# A minibinder against a DUF6950 protein from Pseudosulfitobacter pseudonitzschiae

The target was a DUF6950 domain-containing protein from *Pseudosulfitobacter pseudonitzschiae*, possibly represented here by a single domain. Its binding site combined a helical surface with neighbouring strands and loops.

Target sequence: MTGIARLPDWRQRLQTYIQDVSRTPFEEGVNDCALFLAGGVAAMTGVDYGAPFRGRYTTIRGGLRVLRRAGFEDHVALAQHHLAAKPVAFANVGDGAIVLSGNERALGIVQGPNVFVLRPEGLGHVPLAAAHSVLVV

Starting minibinder, 68 residues: SLKELIRKILKKAGIKLSEEQIEEVSETVSNMARYNKGYSDKERIELVKTIIALFAGDDEAYDKLFNN

In silico complex, binder last:
């Protein structure tokens, strides 16, 4: 996210986004694990790094295929391409986070000592202490 | 009830939210609790604090909720 700043009202935009996600059924290619952070970044900055992929797949395998054709190993690689990394110690509210979720890496959004994560079961949260790294938003 | 817990946390932290905001916090927590039915009391309290901080939207409220 080089050269893209948060909008002045980014806090309200984040609130609205999380509220909306909490009400929205999980759906691959629309409201899913890969697009959750991208949607948060779009809300806070006005720029959607997930836009080329939104609506382009309906299954996990389809999403992975679309990402790999674009040159990204997975959704974490896509986020890392667009967002600079920093140590977890420097996390701010609204930053992205790479967390371990079972045997996989998941993308989340920092909210204080916790990270919002979106799973097939719905929106949840995990401790920031579970984050592997933070992605600058 | 969940609203009673929200009000208790708000009072203890000295944070004021409108009744509309309390309703919105309650709805958001309820949607997430559906996903997290195995939460301990401590984890539920952390979720409620996290959502209150989201709706309060300022650093002072954040500090009151988490830095004690």
């Amino acid at each position: 996210m080089t050269g893209i700043a948060r909008l002045p009202d980014w806090r309200q935009r984040l609130q609205t986004y999380i509220q909306d996600v909490s009400r929205t059924p999980f759906e691959e290619g629309v409201n899913d694990c890969a697009l959750f952070l991208a949607g948060g970044v779009a809300a806070m900055t006005g720029v959607d790094y997930g836009a080329p992929f939104r609506g382009r797949y309906t299954t996990i395998r389809g999403g992975l295929r679309v990402l790999r054709r674009a040159g990204f190993e997975d959704h974490v690689a896509l986020a890392q391409h667009h967002l600079a990394a920093k140590p977890v110690a420097f996390a701010n509210v609204g930053d992205g986070a790479i967390v371990l979720s079972g045997n996989e890496r998941a993308l989340g959004i920092v909210q204080g000592p916790n990270v919002f994560v979106l799973r097939p079961e719905g929106l949840g949260h995990v401790p920031l202490a579970a984050a592997h790294s933070v992605l600058v938003v | 009830s969940l609203k009673e817990l929200i009000r208790k946390i708000l009072k203890k932290a000295g944070i004021k939210l409108s009744e509309e905001q309390i309703e919105e916090v309650s709805e958001t927590v309820s949607n997430m609790a559906r996903y997290n039915k195995g939460y301990s009391d401590k984890e539920r309290i952390e979720l409620v604090k996290t959502i209150i901080a989201l709706f309060a939207g300022d650093d002072e409220a954040y500090d009151k909720l988490f830095n004690n």

All structures and binding outcomes here are predictions, with no experimental measurements behind them.

Along the target's helix, binder Leu54 and Phe55 supplied hydrophobic packing, and binder Asn31 hydrogen-bonded to Ser22. Binder Glu27 and Asp59 formed salt bridges with target Arg23 and Arg11, respectively. On the strands, binder Met32, Thr50 and Ile51 gathered around target Phe116, while binder Tyr39 and Leu47 met target His125. Binder Tyr35, Tyr62 and Phe66 reached toward the loops.

Each variant added mutations to the reference, meaning the best binder up to that point.

## The strands and their flanking loops

Y35W/L54I produced a large predicted loss against the starting design. Binder Tyr35 had rested on target Glu121 and Gly122, and binder Leu54 among target Leu14, Gln15, Ile18 and Gln111. The variant could not be placed reliably, so its contacts were unknown. Either the bulkier indole or isoleucine's branching near the backbone could have spoiled the fit.

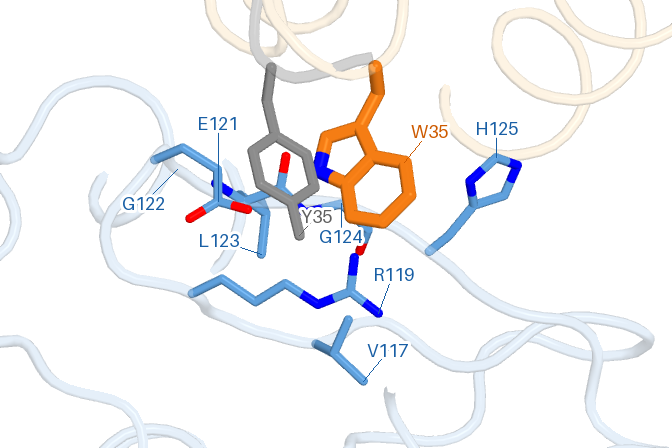
Y35W, with the old side chain gray, the new one orange and target residues blue, including Arg119, Glu121, Gly122 and Leu123. Each close-up shows one of several predicted models, with close polar atoms joined by dashes; the discussion ignores those that don't recur across predictions.

T50H, in binder helix 3, also gave a large predicted loss. Threonine had lain against target Gln111 and Phe116 and hydrogen-bonded to Asn114. Histidine kept a bond to Asn114, added one to the Gln111 backbone and reached Pro113, but left Phe116. Compact packing against that aromatic ring may have mattered more than an added hydrogen bond.

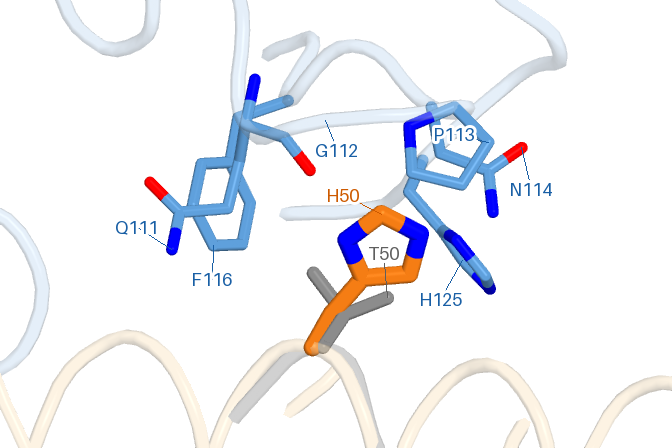
T50H among target Gln111, Pro113, Asn114 and Phe116.

Y62Q, in helix 4, brought a predicted gain and became the reference. Tyrosine had covered target Gly112 and Pro113. Glutamine stayed against Gly112 and formed a hydrogen bond to target Gln111, suggesting that a flexible amide suited this polar strand end better than a broad ring.

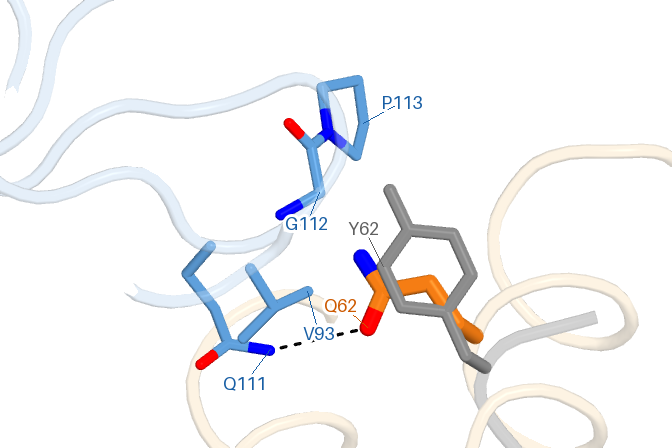
Y62Q beside target Val93, Gln111, Gly112 and Pro113.

With L47Y in helix 3 came a predicted loss. Both side chains contacted target His125, but binder Tyr39 lost a hydrogen bond to that histidine, and binder Gln62 came away from target Gly112. The larger ring probably disturbed its neighbours without finding a new partner.

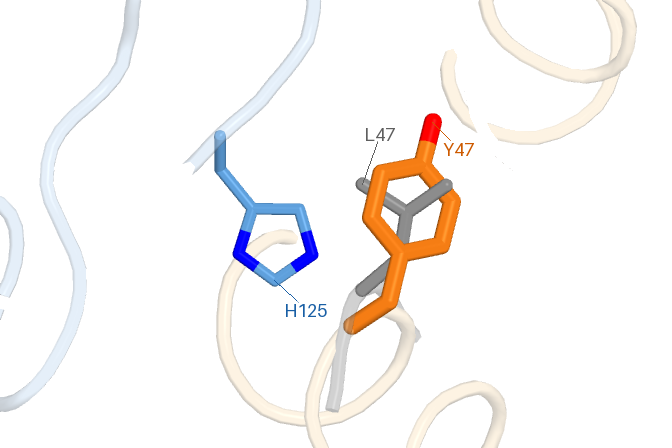
L47Y next to target His125.

L54A/F66H led to a large predicted loss. Binder Leu54 had spanned the target's helix and Gln111, while binder Phe66 had lain on target Pro113. No dependable model of the new complex emerged. Alanine removed most of a hydrophobic side chain and histidine made a ring more polar, but their effects could not be separated.

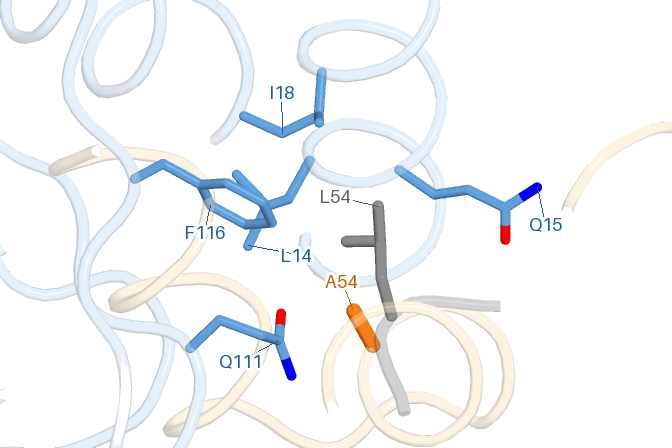
L54A, with the variant overlaid on the earlier design's pose, near target Leu14, Gln15, Ile18, Gln111 and Phe116.

Y35A, in helix 2, yielded a predicted gain and joined Y62Q in the reference. Alanine kept tyrosine's contact with target Gly122 but gave up Glu121, and elsewhere binder Glu46 settled against target Asn114. Glycine leaves the backbone exposed, so a small side chain opposite it may have let the binder seat more comfortably.

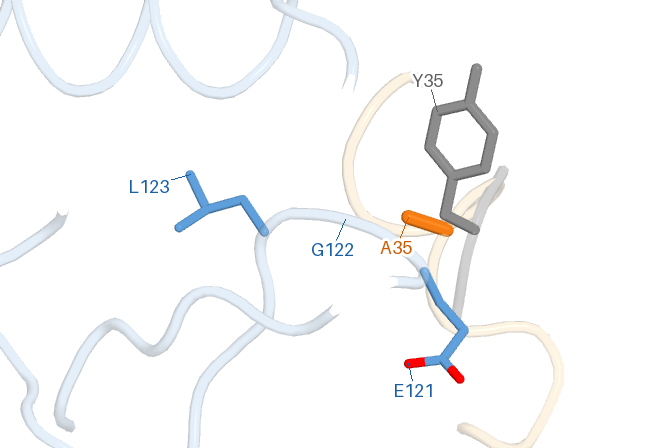
Y35A facing target Glu121, Gly122 and Leu123.

F66Y, in helix 4, caused a large predicted loss. Tyrosine lay on target Pro113 as phenylalanine had, while binder Glu46 lost its packing against target Asn114. These small differences did not explain the size of the loss. One possibility was the cost of partly burying a hydroxyl without a partner.

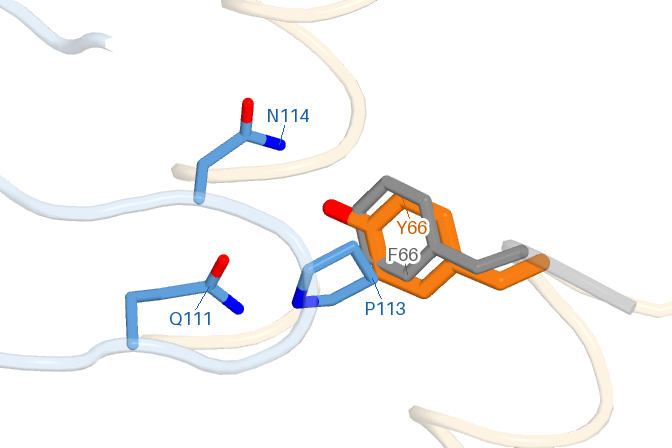
F66Y with target Gln111, Pro113 and Asn114.

## Around target His125 and the binder's periphery

The pair E24L/L47Y gave a large predicted loss. Binder position 24 stayed at the fringe, grazing target Gln19 and Arg23 instead of Gln15 and Gln19, and position 47 still met target His125. Binder Ala35 reached target Glu121, and the backbones of binder Leu54 and Phe55 bonded to target Gln15. However, binder Asn36 lost hydrogen bonds to target Arg119 and the Leu123 backbone, and binder Glu46 lost its Asn114 packing. L47Y had been unfavorable alone and probably contributed, though E24L's share was uncertain.

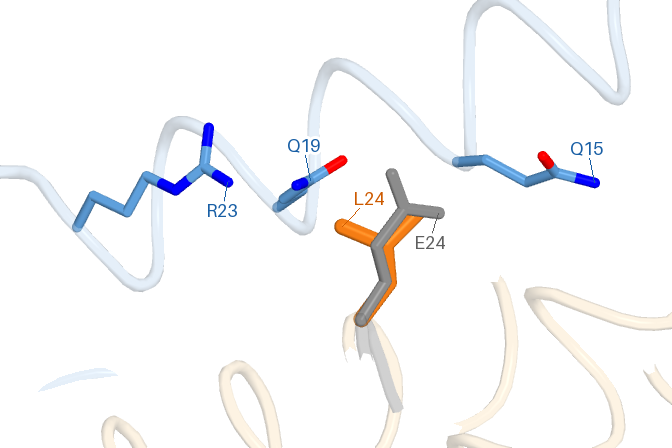
E24L near target Gln15, Gln19 and Arg23.

Y39M, in the loop after helix 2, left predicted binding about the same and was not kept. Tyrosine had pressed against target His125, hydrogen-bonding to both its side chain and backbone, whereas methionine only brushed it. Binder Glu46 again lost its Asn114 packing. Hydrogen bonds compete with water, so tyrosine's may have offered little net benefit.

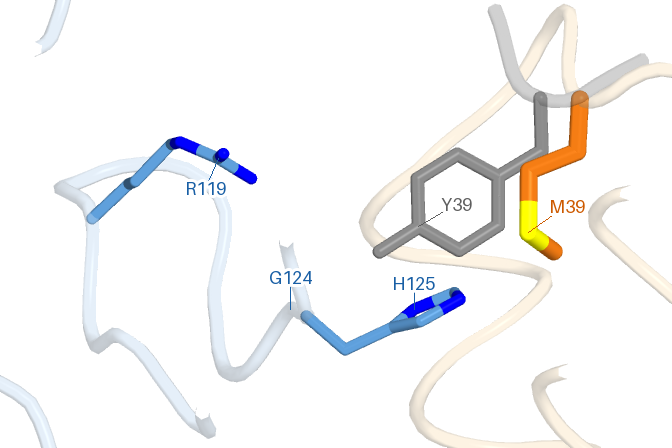
Y39M alongside target Arg119, Gly124 and His125.

L2V, in helix 1, made no appreciable difference to the prediction, and the reference stood. Neither side chain had a lasting contact with the target. The packing of binder Glu46 on target Asn114 vanished here too, suggesting that it was easily disturbed and worth little.

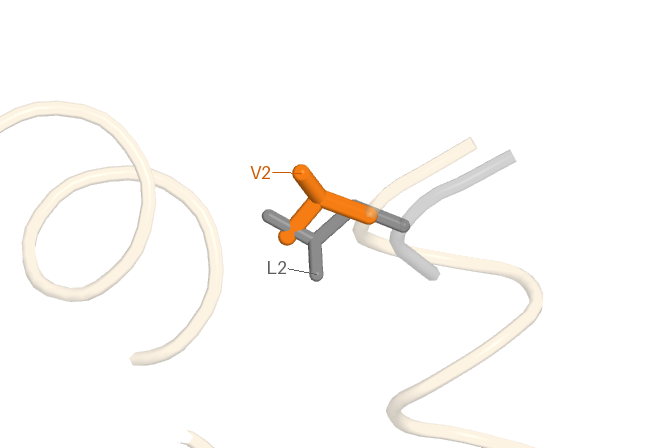
L2V, with no target residue near enough to draw.

E24G/E46D delivered a predicted gain, and both mutations entered the reference. In helix 2, binder Gly24 retained only a glancing contact with target Gln19. In helix 3, Glu46 had packed against and hydrogen-bonded to target Asn114, whereas Asp46 bonded to both Asn114 and His125. The shorter side chain plausibly placed its carboxylate well between them, although neither mutation was tested alone.

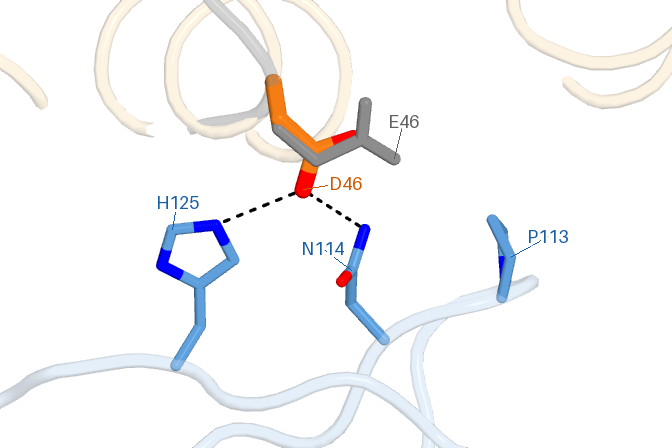
E46D with target Pro113, Asn114 and His125.

For E43Q, in helix 3, the prediction was essentially unchanged, so glutamate stayed. Both side chains merely skimmed target His125, and removing the charge seemed to matter little. Binder Asn36 lost its hydrogen bond to target Arg119 at no evident cost.

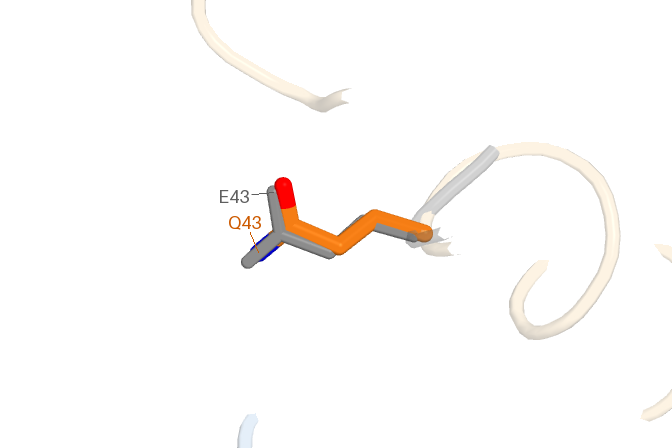
E43Q, with no target residue within drawing distance.

## The target's helical face

G24F/D59E resulted in a predicted loss. Where glycine had hardly reached the target, Phe24 lay against Gln15 and Gln19, but Glu59 failed to keep aspartate's salt bridge to target Arg11. Binder Leu54 traded target Gln111 for Phe116 and made a backbone hydrogen bond to Gln15. Target Gln19 gained a bond from binder Glu27 but lost Phe55, and binder Gln62 left target Gly112. The broken salt bridge, the rearranged packing or both could have been responsible.

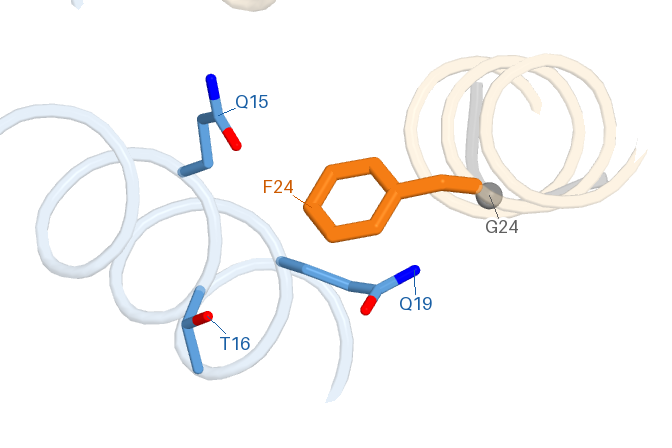
G24F opposite target Gln15, Thr16 and Gln19.

A predicted loss followed L54E, in helix 3. Leucine had contacted target Leu14, Gln15, Ile18 and Gln111, whereas glutamate touched Gln15 and Phe116. Binder Gln62 exchanged its packing on target Gly112 for a bond to the Gln111 backbone. A carboxylate is costly to remove from water and probably made a poor substitute for leucine in this partly hydrophobic patch.

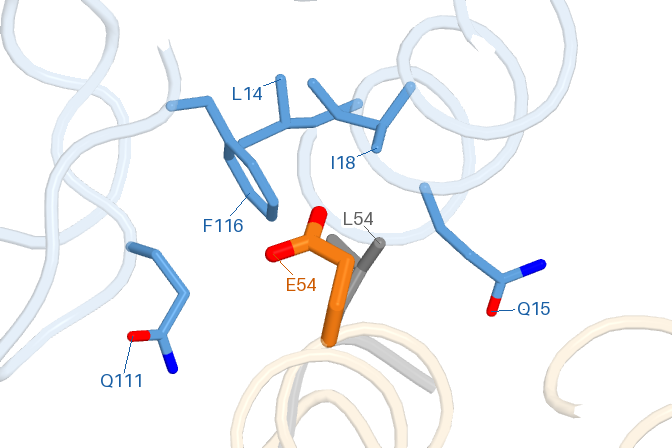
L54E amid target Leu14, Gln15, Ile18, Gln111 and Phe116.

## Binder helix 3 and the loops

D41E, early in helix 3, was neutral in the prediction and was not adopted. Neither residue engaged the target consistently, so lengthening the side chain at constant charge had little to act on.

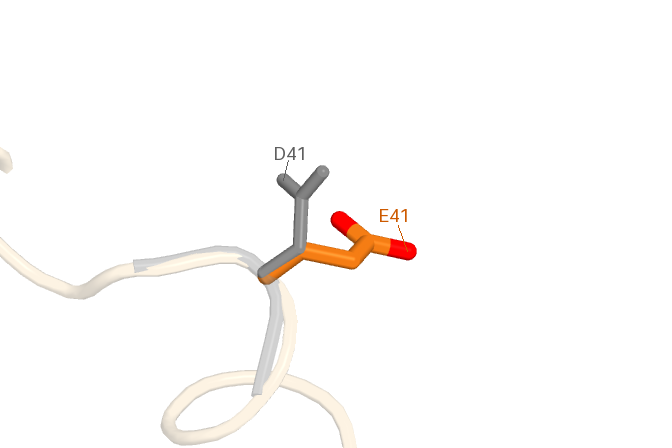
D41E, with no target residue close enough to show.

L47F registered a predicted loss. Phenylalanine preserved leucine's contact with target His125, and binder Ala35 picked up target Glu121. Yet binder Asp46 lost its hydrogen bond to His125, and binder Asn36 lost those to target Arg119 and the Leu123 backbone. As with tyrosine, a ring here appeared to unsettle the surrounding polar contacts.

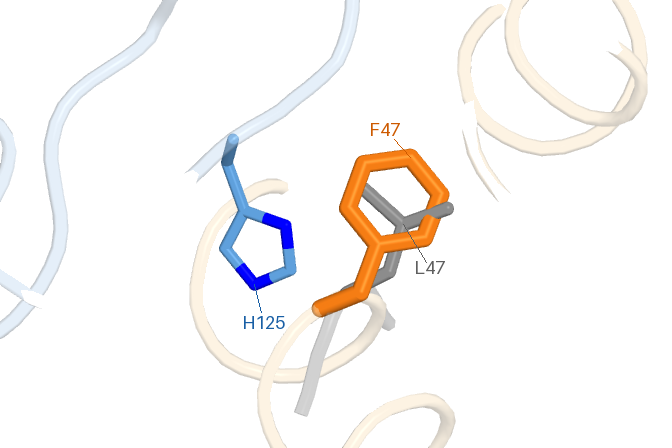
L47F beside target His125.

E43K/G57A came out as a predicted loss. Binder Lys43 and loop residue Ala57 turned faint contacts into packing against target His125 and Arg11, respectively, and the backbone of binder Phe55 bonded to target Gln15. These added contacts did not explain the outcome. Charge reversal or reduced loop flexibility might have carried a cost.

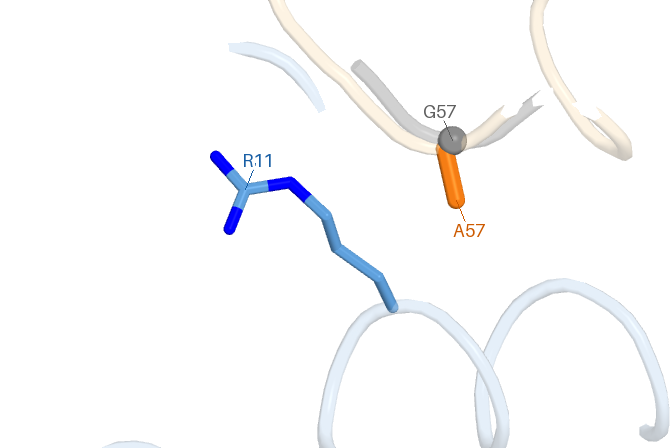
G57A next to target Arg11.

I15V, in the loop after helix 1, showed neither a predicted gain nor a loss, leaving the reference in place. Neither isoleucine nor the smaller valine held any persistent contact with the target.

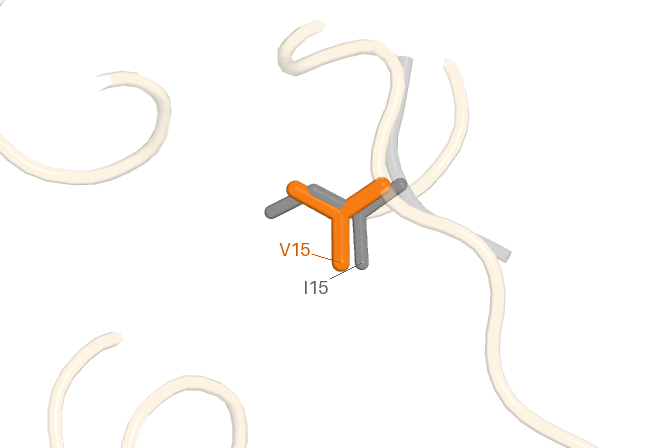
I15V, with no target residue near enough to appear.

## What the whole interface asked of a binder

The best design overall carried E24G/Y35A/E46D/Y62Q. It showed a large predicted gain over the start, and its interface was modelled with confidence.

Final sequence: SLKELIRKILKKAGIKLSEEQIEGVSETVSNMARANKGYSDKERIDLVKTIIALFAGDDEAQDKLFNN

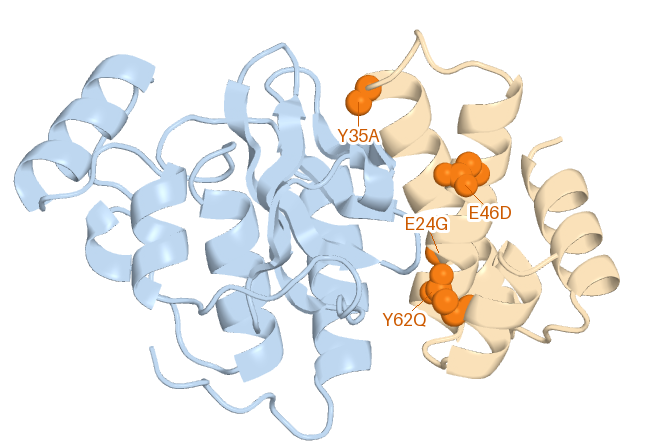
The final complex, with the target pale blue, the binder pale orange and side chains that differ from the start as orange spheres.

The predictions favored a compact, mostly hydrophobic binder core: Leu54 against target Leu14 and Ile18, Thr50 between target Phe116 and Asn114, Leu47 on target His125, and Phe66 on target Pro113. Binder Met32, Ile51 and Phe55 completed the packing, while Glu27, Asn31 and Asn36 supplied polar contacts, although none of these was varied.

Around that core, the predictions preferred small or polar binder side chains: alanine at 35 opposite target Gly122, and glutamine at 62 beside target Gln111. Binder Asp46, linking target Asn114 and His125, was favored together with Gly24. Binder Asp59 looked worth keeping for its salt bridge to target Arg11, though it was changed only in a pair.

The models argued against aromatic rings at binder position 47, histidine at 50, glutamate at 54 and tyrosine at 66, and were indifferent to the single mutations at 2, 15, 39, 41 and 43. Extra contacts alone did not ensure a predicted gain, and the target appeared to favor side chains that fitted without displacing their neighbours.